Engineer: A phenylalanine set among leucines and prolines marks this site on an invasion associated locus B family protein from Paracoccaceae.

The target sequence is: MLAFVATCLAAAWAAPAAADPPGHRGGTAPERFLDWRMDCPEGACAISTRVLGAGGREVLRLGVSGAGERALVIATPLPLFLPDGVDLALGAGIKRQVPWRSCSASSGTCEARLPLDAETLAALRRERGGTVTLTLIEDQPVRIGFSLMGFTGALRALGPAAVTSGP

The starting minibinder, 79 residues long, is: MKIYIYRGIYVPEELVEEVEKILKKYKNGINDSEDNLPHIFKRKSTGKYLLQYFDPEGKVIPKEFKTLEEALKFIKENL

In silico complex, binder last:
Amino acid sequence: MLAFVATCLAAAWAAPAAADPPGHRGGTAPERFLDWRMDCPEGACAISTRVLGAGGREVLRLGVSGAGERALVIATPLPLFLPDGVDLALGAGIKRQVPWRSCSASSGTCEARLPLDAETLAALRRERGGTVTLTLIEDQPVRIGFSLMGFTGALRALGPAAVTSGP
Amino acid sequence: MKIYIYRGIYVPEELVEEVEKILKKYKNGINDSEDNLPHIFKRKSTGKYLLQYFDPEGKVIPKEFKTLEEALKFIKENL
């Protein structure tokens, strides 16, 4: 049973936002793969990419944790109309409607989690980018593009799906 | 986005002052959760307050209230 499907992975995503663990690279140098990066706070690795809006503010982050079942986590700090969920598009062939499952005070974001089947993973490796479409609180649809440049390299560095979550 | 937690409620900056005044009558806030916080927004299109929360099964439940007091009371009494 995927009891954690709706569970926020904020700990895996939020921990590296500020810095790497002490004693590594001065705490600031995650491994980069073009537009994707890998962060491994205390050995718990995850890969991610972010999209910045006006003023350099992060408006979207996508990521894959090295722990647990392999899933794409979609996170945003935007003021959402949550019942609509988020629509993911990867080229012409993949469209997924994903419900928002959690919102966290510590990360300041809401998250949706898409388990990665083979078809979706192949599209993530093949495409140069994708889009998410979400609904803001006043019913405004917003479409945000993101890069997949470097995703395959980052995923390879992340390694095979772990049987158990790091620490 | 700025998050303002007044004992477990996620509110935008423009509502902080009003929420603070109402919550002064609740000693410890109205929600102890650190995750899946209820969200309150005032929708400009309707003038109403939209409360969004997650039920025990993780489904998003939206409810609208005419006043902020009604929304906060609902949280206290039901969440």
């Amino acid at each position: 049973m995927l009891a954690f499907v709706a569970t926020c992975l904020a700990a895996a995503w939020a921990a590296p936002a500020a810095a790497d663990p002490p004693g590594h690279r001065g705490g600031t140098a995650p491994e980069r793969f073009l537009d994707w990066r890998m962060d491994c706070p205390e050995g718990a690795c995850a890969i991610s990419t972010r999209v910045l809006g006006a003023g350099g503010r992060e408006v979207l982050r996508l990521g894959v944790s090295g722990a647990g079942e392999r899933a794409l986590v979609i996170a945003t700090p935007l003021p959402l109309f949550l019942p609509d969920g988020v629509d993911l598009a990867l080229g012409a062939g993949i469209k997924r409607q994903v419900p928002w499952r959690s919102c966290s005070a510590s990360s300041g974001t809401c998250e949706a989690r898409l388990p990665l089947d083979a078809e979706t993973l192949a599209a993530l490796r093949r495409e140069r980018g994708g889009t998410v479409t979400l609904t803001l609180i006043e019913d405004q649809p917003v479409r945000i593009g993101f890069s997949l440049m470097g995703f395959t390299g980052a995923l390879r560095a992340l390694g095979p799906a772990a049987v158990t979550s790091g620490p | 986005m700025k998050i303002y937690i007044y004992r477990g409620i996620y509110v935008p900056e423009e509502l902080v002052e009003e929420v603070e005044k109402i919550l002064k009558k609740y000693k410890n806030g109205i929600n102890d959760s650190e995750d899946n916080l209820p969200h309150i927004f005032k929708r400009k299109s309707t003038g109403k307050y939209l409360l969004q929360y997650f039920d025990p099964e993780g489904k998003v439940i939206p409810k609208e209230f005419k006043t902020l007091e009604e929304a906060l009371k609902f949280i206290k009494e039901n969440l």

How do they meet?

Analyst: The structures, and every verdict on whether binding rises, falls or holds, are computed rather than measured. Binder strands cover that phenylalanine, target F81, and its nonpolar neighbours, while binder residues 43 to 45 meet the acidic target pair E138 and D139.

Engineer: Does the binder bind better with the loop mutations K27P and L37F?

Analyst: Yes, it is predicted to, and this becomes the baseline. L37 only grazes target C103 and A105, whereas F37 packs against both, plus target L78 and S104. Binder I3 and Y10 gain contacts as N36 and H39 lose some. The larger ring plausibly fills spare room, though P27, which makes no lasting contact, may contribute.

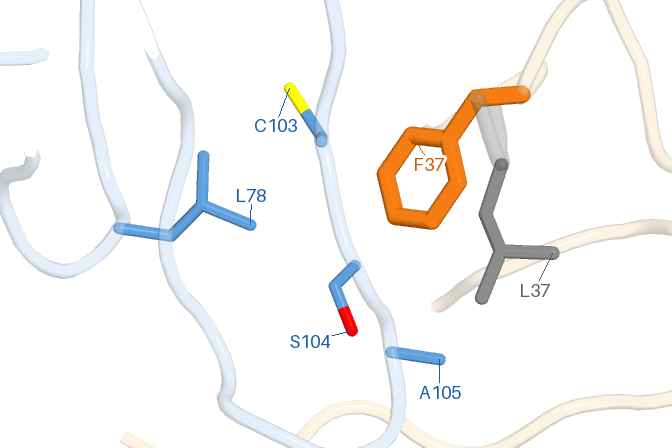
L37F beside target L78, C103, S104 and A105, with the old side chain gray, the new orange and the target blue. The close-ups each come from a single predicted structure, whose polar contacts are dashed; the description keeps to bonds found in a majority of the models.

Engineer: Summarise the consequence of L50I, in the fourth strand, with P56K, in a loop.

Analyst: Reduced predicted binding. L50 rests on target F81 and I137, and isoleucine loses both, perhaps because it branches closer to the backbone. Position 56 stays out of contact.

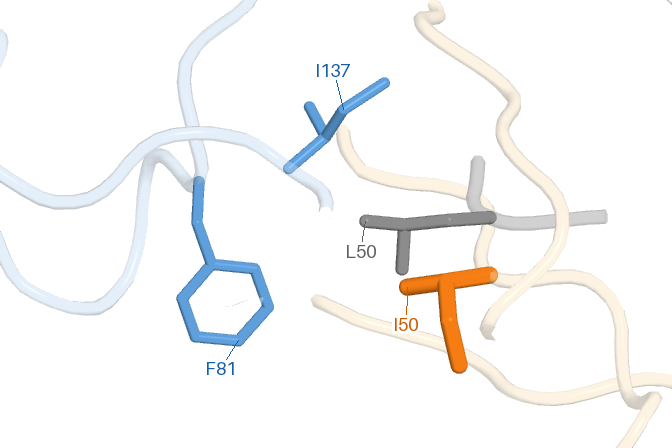
L50I with target F81 and I137.

Engineer: Do the strand mutations F41I and F54S make a weaker binder?

Analyst: Yes, far weaker in the prediction. F41 normally covers target L78, P79 and I137, and F54 lies along target R101 to C103. No reliable pose emerges, so lost aromatic packing is only a likely explanation.

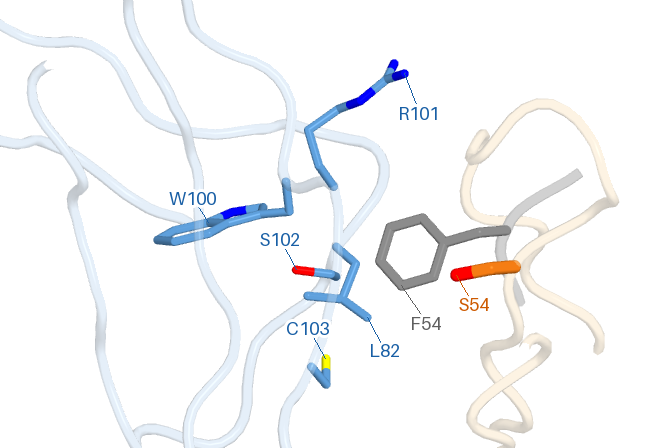
F54S with target L82 and W100 to C103.

Engineer: Is R43K, in the third strand, with L79I, at the binder's end, an improvement?

Analyst: No, it is a predicted step backward. Lysine keeps the salt bridge to target D139 but drops arginine's hydrogen bond to the target I137 backbone. With binder position 79 out of contact, this suggests that charge alone is insufficient.

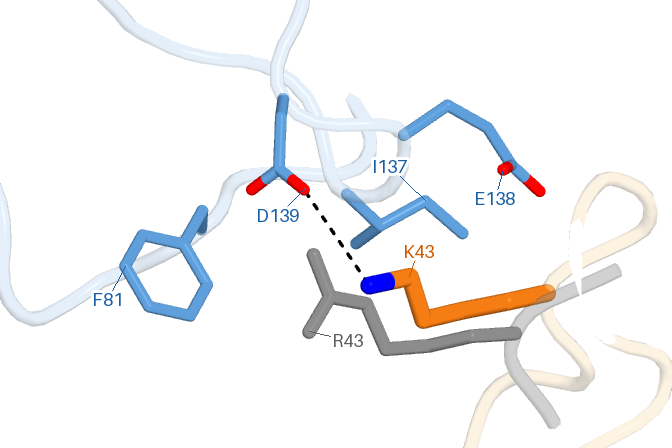
R43K with target F81 and I137 to D139.

Engineer: How does K44Y, in a loop, with V60M, in the fifth strand, fare?

Analyst: It is modelled to fare far worse. Y44 keeps the backbone hydrogen bond to target E138 and adds packing, while M60 touches target L82 and P83 as valine does. Those contacts don't explain the drop, though elsewhere binder I3 and F37 leave target L78.

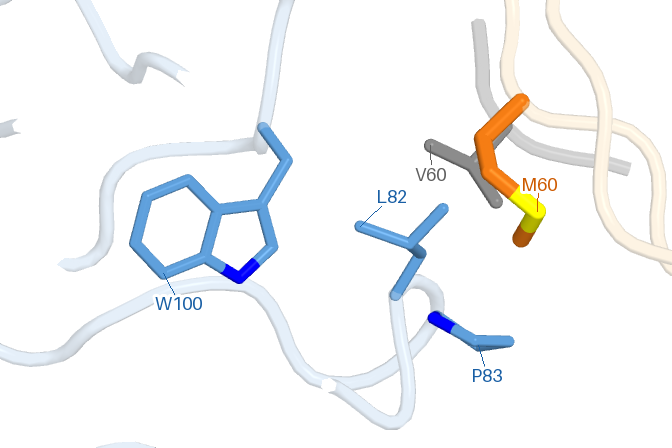
V60M with target L82, P83 and W100.

Engineer: Does it bind better with R43S and F54Y?

Analyst: No, predicted binding is far worse, with no dependable pose. Serine is presumably too short to replace arginine's links to target I137 and D139, and tyrosine's hydroxyl may suit the F54 patch poorly. Their effects can't be separated.

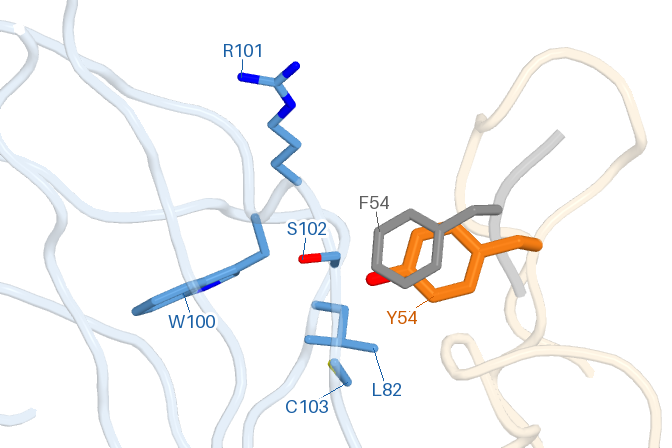
F54Y with target L82 and W100 to C103.

Engineer: Sum up L50V with Q52T, both in the fourth strand.

Analyst: Greatly reduced binding is expected. V50 loses target I137 and only brushes F81. Q52 hydrogen-bonds to the backbone of target L80 and L82, whereas T52 just rests against target P83. The binder shifts, possibly because both shorter side chains lack the reach.

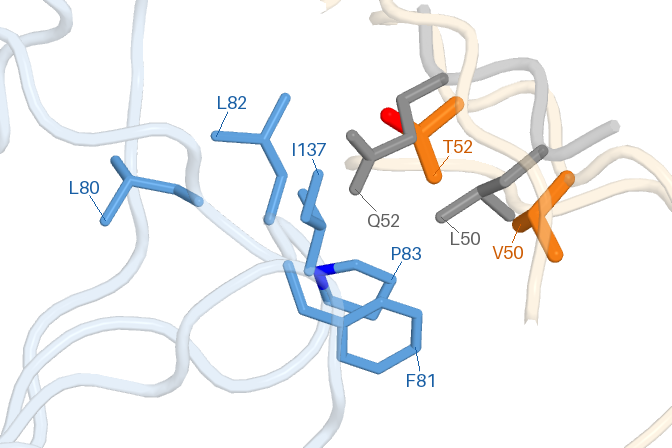
Q52T and L50V with target L80 to P83 and I137.

Engineer: Does the loop mutation S45N, with F54M, weaken binding?

Analyst: Yes, greatly, by prediction. N45 keeps serine's hydrogen bonds to target E138 and adds contacts there, but M54 merely skims target R101, losing S102 and C103. A flexible chain seems a poor substitute for the flat ring.

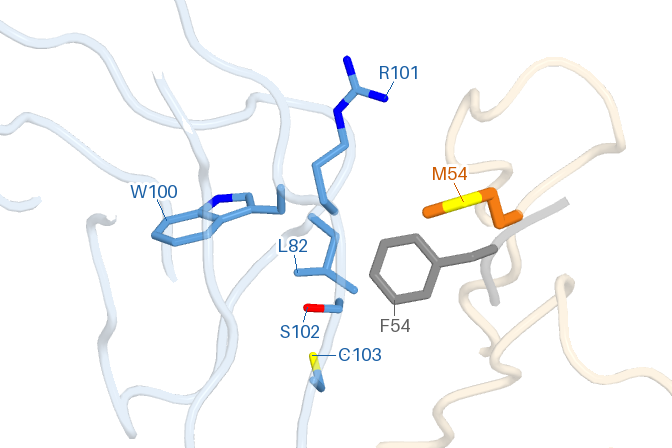
F54M with target L82 and W100 to C103.

Engineer: Is the variant with I3L and N36G, both in loops, an improvement?

Analyst: Yes, a predicted improvement, and both join the baseline. L3 packs against target L78 as isoleucine does, and position 36 has no stable contact either way. Glycine might relax the loop beside binder F37, but the contacts leave the gain unexplained.

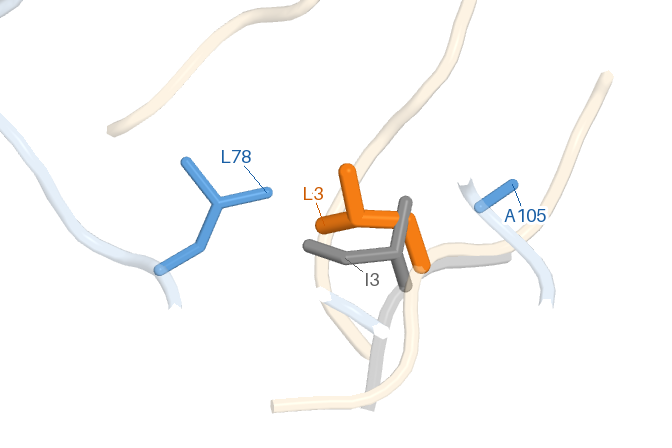
I3L with target L78 and A105.

Engineer: How does the loop mutation D32P fare with L50I?

Analyst: It fares worse computationally. Position 32 stays off the target, and I50 again loses target F81 and I137. The same loss alongside two different mutations points to leucine's shape mattering.

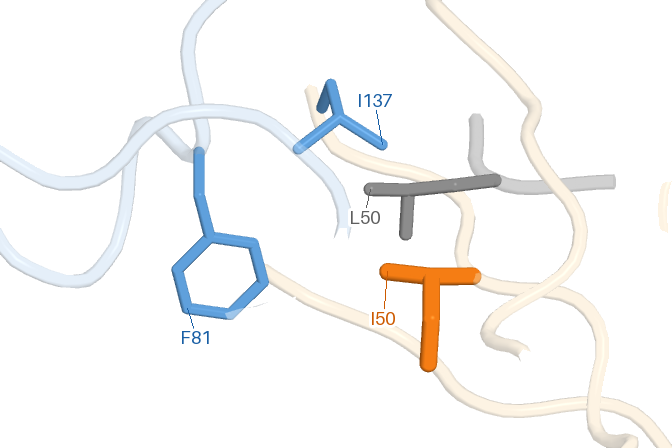
L50I beside target F81 and I137.

Engineer: Is binding better with Y6L, in the first strand, and P56K?

Analyst: No, it is predicted to be far worse. Neither position holds a target contact before or after, yet binder L3 and F41 lose target L78, and L50 loses target I137. The cause appears indirect.

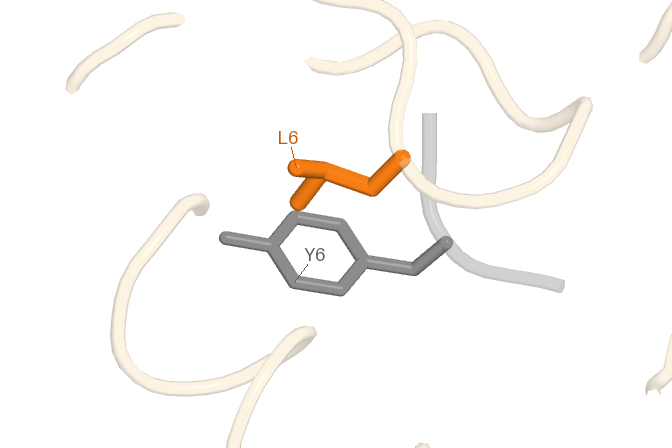
Y6L, with no target residue near enough to draw.

Engineer: What is the consequence of R43S with A71I, in the second helix?

Analyst: Sharply reduced predicted binding. A71 is off the interface, while R43 engages target F81, I137 and D139. Neither variant containing S43 yields a trustworthy pose, which casts suspicion on removing arginine.

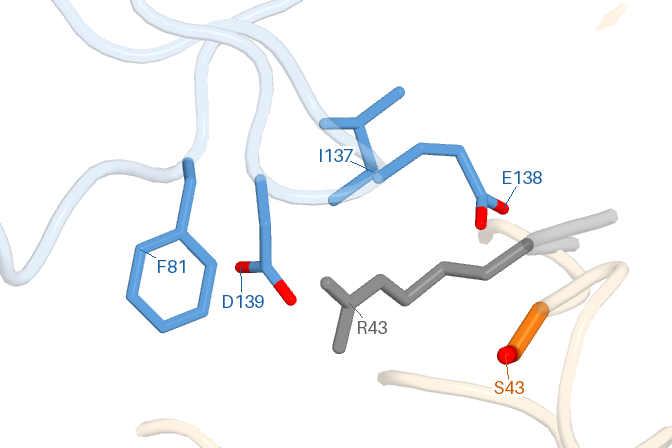
R43S with target F81 and I137 to D139.

Engineer: Is the binder weaker with R43F and the fifth-strand mutation P62M?

Analyst: Yes, much weaker as modelled. F43 lies against target I137 and E138 but forms neither arginine's hydrogen bond nor its salt bridge. M62 keeps proline's contact with target P83 and adds F81. Extra nonpolar contact apparently can't replace polar pairing at this acidic edge.

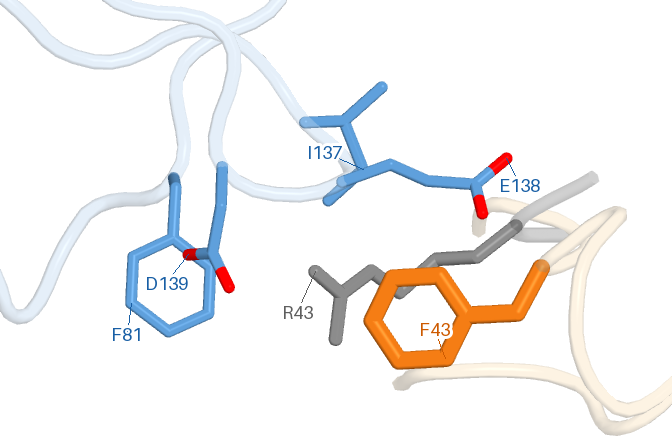
R43F with target F81 and I137 to D139.

Engineer: Does M1H, at the binder's tip, with L50Y improve on the baseline?

Analyst: No, it is a large predicted step backward. H1 retains little of methionine's packing against target P79. Y50 keeps target F81 but trades I137 for P83, so it may be too bulky for leucine's place.

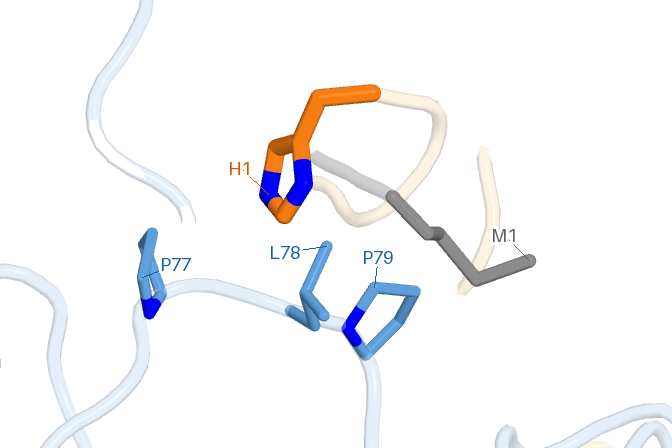
M1H with target P77, L78 and P79, the old binder laid onto the new pose.

Engineer: How do I5K and Y6L fare together in the first strand?

Analyst: They are predicted to fare better, and both enter the baseline. Neither position has a steady target contact before or after, but backbone hydrogen bonds appear from binder M1 to target L78 and G108, and from binder L3 to target A105. The chain's start may settle differently. Y6L also features in a far poorer variant, so its companion mutation seems to matter.

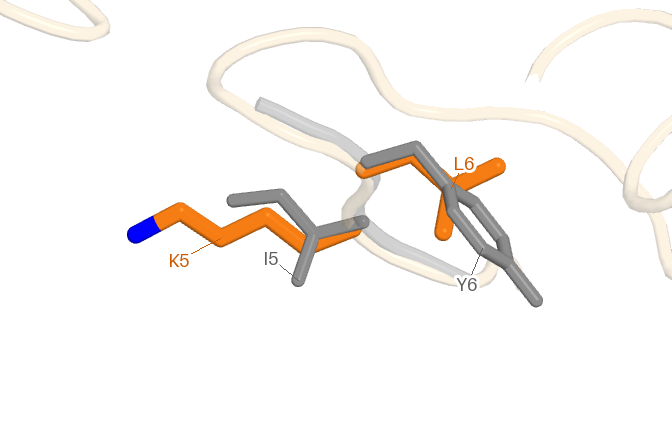
I5K and Y6L, with no target residue near enough to draw.

Engineer: Does it bind better with P56K and the second-helix mutation K76F?

Analyst: No, about the same by prediction, so the baseline stands. Both positions remain out of contact, while packing shifts around binder F37, F54 and P62. K56 looks tolerable in this setting.

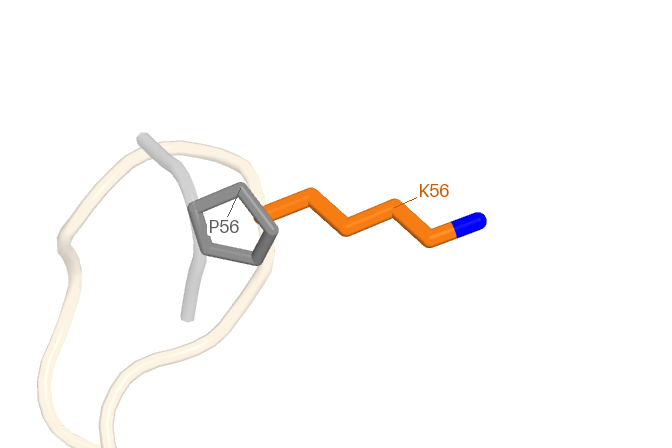
P56K, the old binder laid onto the new pose, with no target residue near enough to draw.

Engineer: Summarise the effect of F37Y with F54Y.

Analyst: Greatly reduced computed binding. Y37 hydrogen-bonds to the backbone of target C103 and A105 but stops packing against S104 and A105. Y54 only grazes target L82 and W100 to C103, where F54 sits snugly. The hydroxyls probably disturb the fit, though either could be responsible.

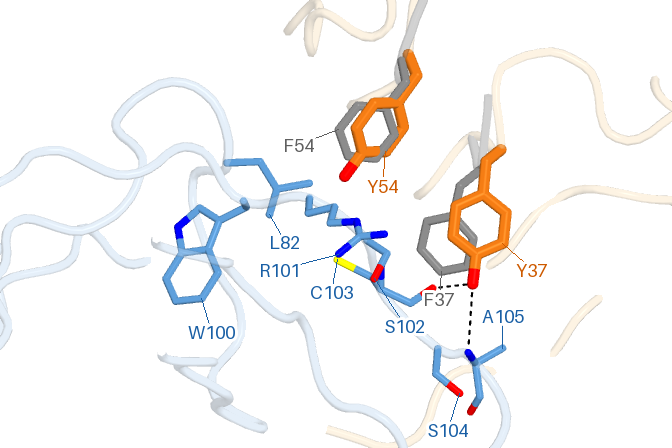
F54Y and F37Y with target L82 and W100 to A105, the old binder laid onto the new pose.

Engineer: Which design comes out best overall?

Analyst: The one carrying I3L, I5K, Y6L, K27P, N36G and L37F. It is predicted to bind far better than the start, with a confidently modelled interface.

Its sequence is: MKLYKLRGIYVPEELVEEVEKILKKYPNGINDSEDGFPHIFKRKSTGKYLLQYFDPEGKVIPKEFKTLEEALKFIKENL

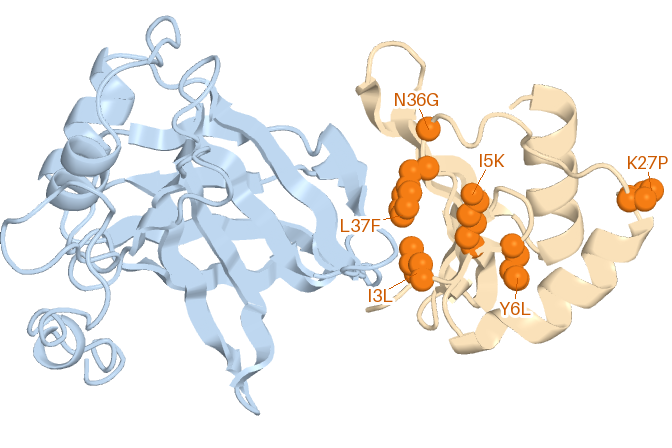
The final complex, target pale blue and binder pale orange, with side chains that differ from the start as orange spheres.

Engineer: What does this target want from a binder?

Analyst: The predictions favor broad nonpolar packing with precise polar anchors, although paired mutations make single assignments tentative. They favor phenylalanines at binder 37, 41 and 54, covering the target's L78 loop and W100 to A105 stretch, and leucine at 50 spanning target F81 and I137. Binder V60 and P62 cover target P83, while M1 and L3 supply both packing and backbone hydrogen bonds.

For anchors, they favor binder Q52 reaching the backbone of target L80 and L82, R43 joining target I137 and D139, and the K44 and S45 loop hydrogen-bonding to target E138. They disfavor variants that replace R43, reshape L50, shorten Q52, or swap those phenylalanines for smaller or hydroxyl-bearing side chains, even when new contacts appear.